Researcher: The target is an antitoxin SocA-like Panacea domain-containing protein from Flavobacteriales, possibly just one domain of it.

Its sequence is: MNKSEKIKAFEYLVFKLIIWNKELNNGNENNDISVLKALKLLFFVSAVGTTKNSEDTLLDNAFNNFVAMPYGHVESDIYFAIKKNHLQFISIDNSKTSVNSTFKESDLDFDLKHKIDKSVDTLKEINKNLIKMNAFDLVELSHSWYSWRYFFAKAQKNNTLSEAIPTEIIKAEEKNFFLNN

The starting minibinder is: MISQEEYVRQESLKLLKSGNLEALKKFLYKQMGFPYNDYDFDQIVIMLDFLFDDEDEEDLRRYRR

The two are predicted to dock like this:
């Protein structure tokens, strides 16, 4: 998947997160989907429902460049797209997101849109309140995942900022969508 | 009332400008589970750039250690 298509997929995903937030906040158009929160939710949407036998998932095609960073799993290409202002239809900053009124869902491949819809719906069914968690609670949740713990430990040993996470590790690990001890 | 992210942004800027990186690392660990390591000033600024805008980053250049 090229970078332009990946960015469109991320923008569609964020559009779905805005809808989810609105549903849980009595139709309120305001949200707290900061850059950090969007990046954390991107990971959970990408990983939900995957198993070691899963094929052609969001993790395989759209969001296949996750790294372990101090603040959890980060899709490196999306992170840089946000920093370089390459988003066209989503405005996102350190406090909130919004959608340009001209956003067109038809610009995204139908099968990719369907995969995102399915993953968001699955995540909602598991924990509808995940969208209400603040960004730092989502970071803490991401830290509970083997894929982060193992690969960030490698980064720490090398005194580096991040370590790439093999997609198959994320697919195969036990999933956790509830912040508890 | 300010958000937790804005609070962390404000306090991190203050601690970076003071040069007390150990206090900053302890603060970040408490607030967001930021793991301890021997990160230097530049590495911490890079890791926190999701909180900082371009003006913040420009301002921090004067305090680089």

What does the site look like?

Modeller: It offers nonpolar surfaces at target L36, P70, Y71, F136 and L161, with polar partners including S34, Y79, K83, N94 and N134. All structures and outcomes here are computed, and none has been checked by experiment. Each step edits the parent, the best design so far, and is compared with it.

Researcher: What does E to D at binder position 5 do?

Modeller: It is expected to hurt greatly. In the parent, E5 in helix 1 hydrogen-bonds to target S34 and rests against A135 and F136. With aspartate, the binder has no reliable placement. The charge is unchanged, so the shorter reach may be the problem.

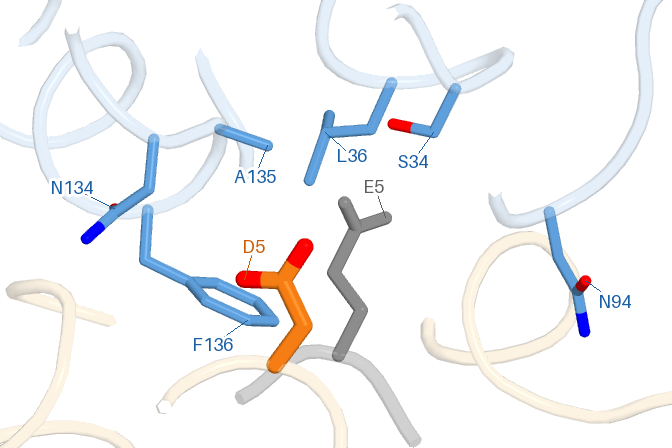
E to D at position 5, with the old side chain gray, the new one orange and target residues, including S34, A135 and F136, blue. Here and below, any dashes link polar atoms that lie close in one sampled model; the text follows the consensus of the predictions, so the two can differ.

Researcher: And Q to W at position 4 with F to I at position 50?

Modeller: That design is predicted to bind far more weakly. Binder Q4 normally hydrogen-bonds to target N134 and touches F136, while binder F50, in helix 3, meets target L36 and Y71. No dependable complex emerges, and either edit could be responsible.

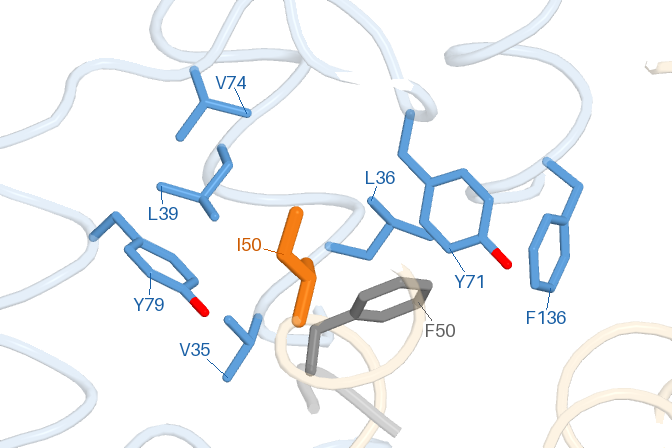
F to I at position 50, with target L36, Y71 and Y79.

Researcher: What about E to A at position 5 with F to H at position 50?

Modeller: Much weaker binding is predicted, with no clear binding position. Alanine cannot keep the side-chain hydrogen bond to target S34, and histidine brings polarity to the surface at target L36. Both are plausible costs.

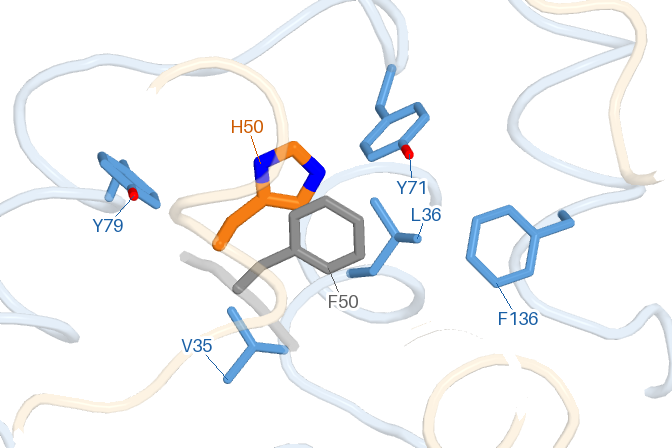
F to H at position 50, with target V35, L36 and Y71.

Researcher: How does E to L at position 5 fare?

Modeller: It is expected to hurt badly, and the binder's placement is again uncertain. Leucine could in principle cover target A135 and F136, but cannot hydrogen-bond to S34. Taken with aspartate, this suggests the position needs both length and a polar tip.

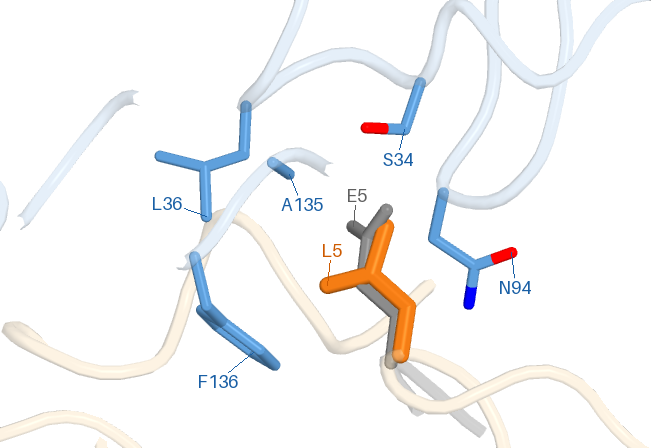
E to L at position 5, with target S34, A135 and F136.

Researcher: What follows from Y to F at position 36?

Modeller: Predicted binding is about the same, so the parent stays. This loop residue loses its backbone hydrogen bond to target Q156, and binder P35 leaves target P70, W148 and F152. New packing of binder D49 against target K83, and binder F50 against target Y79, may compensate.

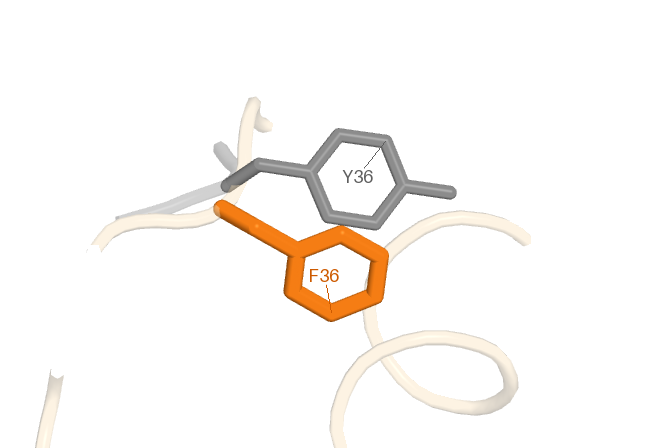
Y to F at position 36, with no target residue near enough to draw.

Researcher: And Y to M at position 36 with F to M at position 50?

Modeller: The pair is expected to hurt severely. Flexible chains replace two aromatic rings, one of which lies against target L36 and Y71 in the parent. The resulting complex is too uncertain to show which edit matters.

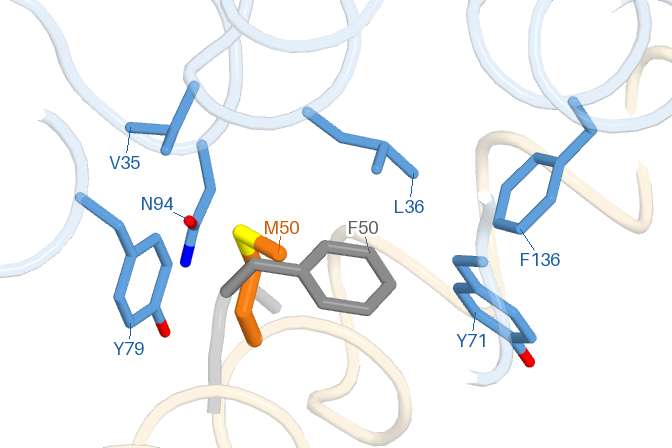
F to M at position 50, with target L36, Y71 and Y79.

Researcher: What does N to E at position 37 do?

Modeller: The design is predicted to bind more weakly. Binder N37 only grazes target Q156 and N159, and glutamate finds no lasting partner. Nearby, binder P35 loses target P70, and binder Y36 loses its backbone bond to target Q156, so the edit may disturb the loop.

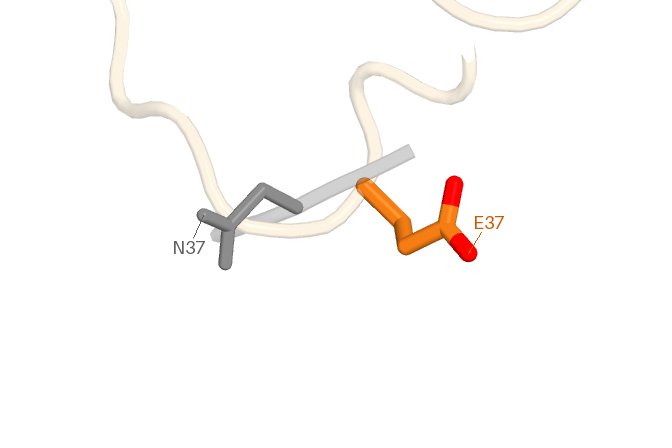
N to E at position 37, with the old binder laid onto the new pose and no target residue near enough to draw.

Researcher: What about F to V at position 50?

Modeller: This is expected to help, and it becomes the parent. Valine keeps target L36 and Y71 and adds Y79, while binder L51 gains target F136. Binder M32 loses that same F136, and binder P35 loses target P70 and W148. A compact hydrophobic side chain may let helix 3 settle better.

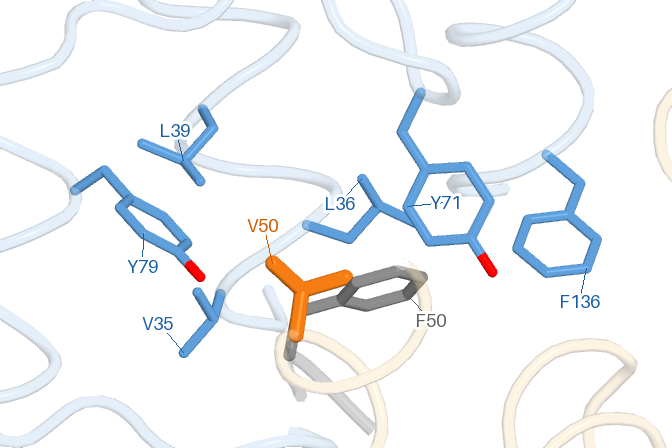
F to V at position 50, with target L36, Y71, Y79 and F136.

Researcher: And M to I at position 47 with D to T at position 53?

Modeller: Tighter binding is predicted, and both edits carry forward. In helix 3, I47 retains target P70 and L161 and adds Y71. Loop residue 53 only brushes target N94, before and after. Binder M32 regains target F136, while binder D49 loses a backbone hydrogen bond to target K83. Better packing or the removal of a charge could explain the gain.

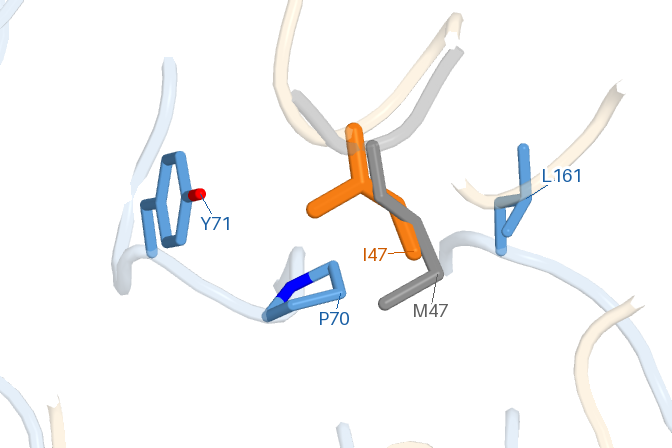
M to I at position 47, with target P70, Y71 and L161.

Researcher: How about E to N at position 5 with L to M at position 51?

Modeller: Together they are expected to hurt greatly, leaving no trustworthy arrangement. The parent's L51, in helix 3, touches target F136 and bonds through its backbone to N94. Asparagine may be too short to replace E5 at target S34, though this step does not isolate it.

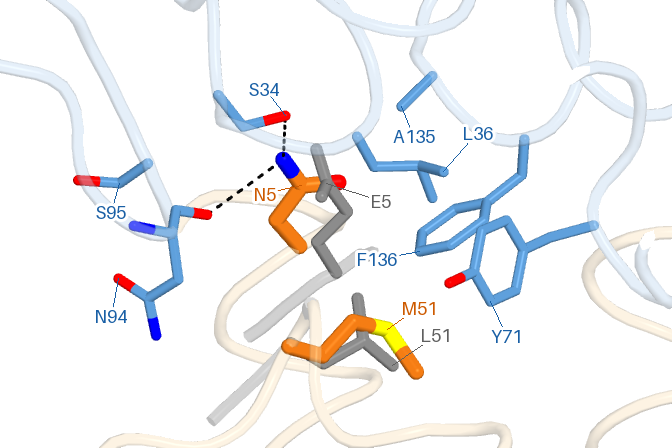
E to N at position 5 and L to M at position 51, with target S34, N94 and F136.

Researcher: What of R to T at position 9 with I to M at position 47?

Modeller: The design is predicted to bind much more weakly. Position 9, in helix 1, loses its faint contact with target N94, and methionine gives up target Y71. Packing also goes between binder D49 and target Y79, and binder V50 and target V35. New hydrogen bonds to target N159, K83 and Y79 apparently do not compensate.

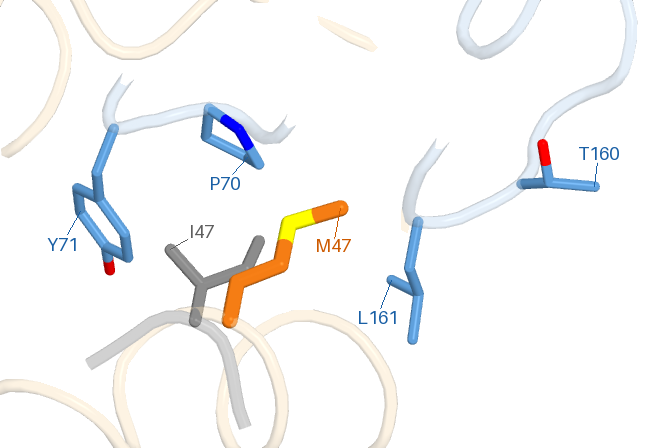
I to M at position 47, with target P70, Y71 and L161.

Researcher: And F to V at position 34 with I to T at position 46?

Modeller: This design is predicted to bind far more tightly and becomes the parent. Loop residue 34 still meets target P70, and residue 46 in helix 3 still meets target L161. Binder Q43 gains a hydrogen bond to the backbone of target N159, while binder I47 loses target Y71. Smaller side chains may fit more easily, but the contacts do not explain so large a gain.

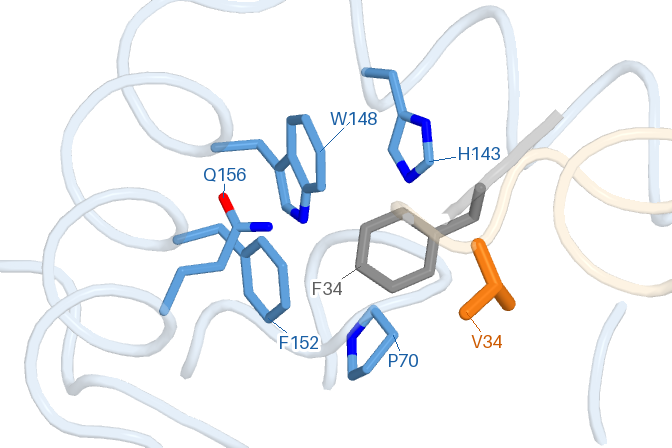
F to V at position 34, with target P70, H143 and W148.

Researcher: What happens with E to P at position 5 and I to M at position 47?

Modeller: Predicted binding falls sharply. Proline loses target S34 and A135 and only skims F136, while binder Q4 loses its bond to target N134. Methionine keeps target P70 but loses L161. Proline may distort helix 1, although both edits remove contacts.

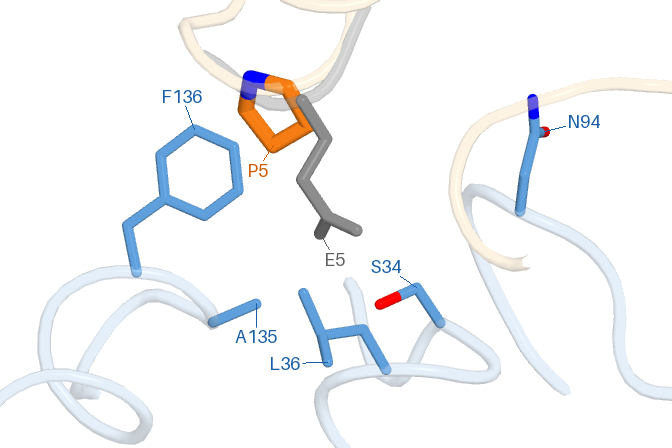
E to P at position 5, with target S34, A135 and F136.

Researcher: And G to T at position 33 with V to G at position 50?

Modeller: They are expected to hurt considerably, and the binder cannot be placed reliably. The parent's G33 sits in a loop, just reaching target P70 and H143, while its V50 lies against target V35, L36, Y71 and Y79. Glycine removes that side chain, and threonine may strain the loop.

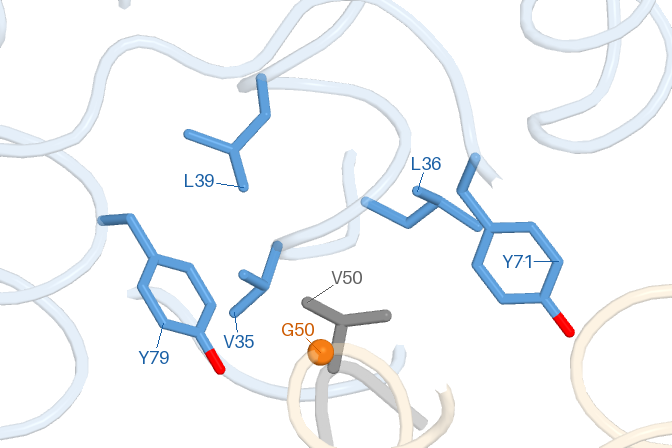
V to G at position 50, with target V35, L36, Y71 and Y79.

Researcher: What does Q to E at position 43 do?

Modeller: It is expected to make little difference, and the parent stays. This helix 3 residue keeps target L161 but loses its bond to the N159 backbone, while binder I47 regains target Y71. That hydrogen bond therefore seems dispensable.

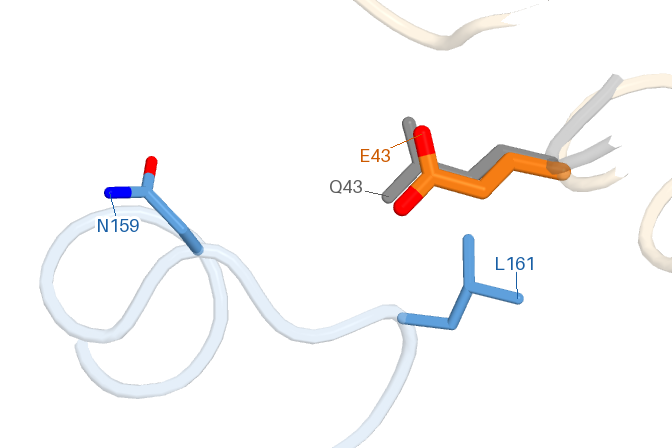
Q to E at position 43, with target N159 and L161.

Researcher: And D to H at position 49 with F to D at position 52?

Modeller: Far weaker binding is predicted. In helix 3, D49 forms a salt bridge with target K83 and a hydrogen bond with Y79, whereas histidine merely leans on K83. Loop residue 52 goes from grazing target N94 to hydrogen-bonding with it. Binder R9 also engages N94, and binder V34 reaches target Y71. However, binder L51 loses its N94 bond, and binder V50 loses target V35 and L36. The losses seem to outweigh the gains, though neither edit is isolated.

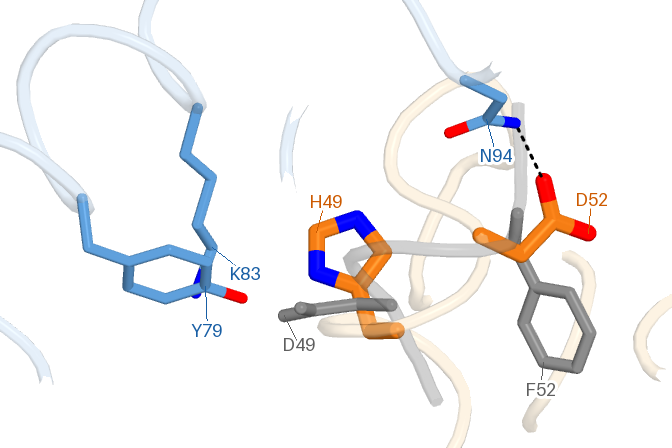
D to H at position 49 and F to D at position 52, with target Y79, K83 and N94.

Researcher: Which design is best overall?

Modeller: The one carrying V34, T46, I47, V50 and T53, which is predicted to bind far more tightly than the start, with a well-defined interface.

Its sequence is: MISQEEYVRQESLKLLKSGNLEALKKFLYKQMGVPYNDYDFDQIVTILDVLFTDEDEEDLRRYRR

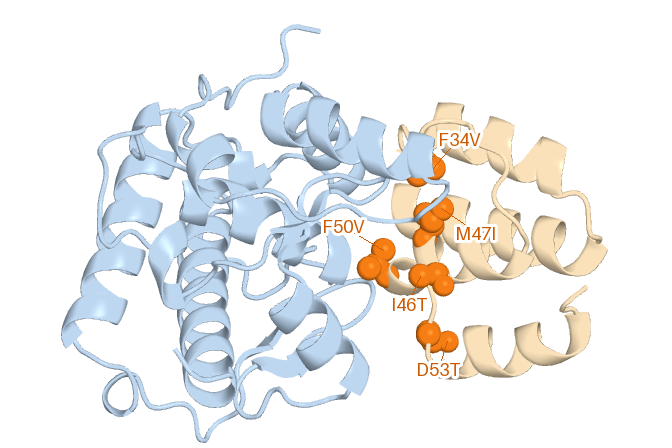
The whole final complex, with the target pale blue, the binder pale orange and side chains that differ from the start as orange spheres.

Researcher: So what does this target want from a binder?

Modeller: The predictions favor glutamate at binder position 5, reaching target S34, with binder Q4, V8, M32 and L51 gathered around target F136. They favor compact, hydrophobic valine at position 50, against target V35, L36, Y71 and Y79.

Evidence from paired edits is less certain, but supports isoleucine at 47 between target P70 and L161, small branched residues at 34 and 46, and aspartate at 49 facing target K83 and Y79. Phenylalanine at 36 and glutamate at 43 appear tolerated. The predictions argue against shortening E5 or removing its polar tip, placing glutamate at 37, and combinations that strip away the side chain at 50 or the salt bridge at 49.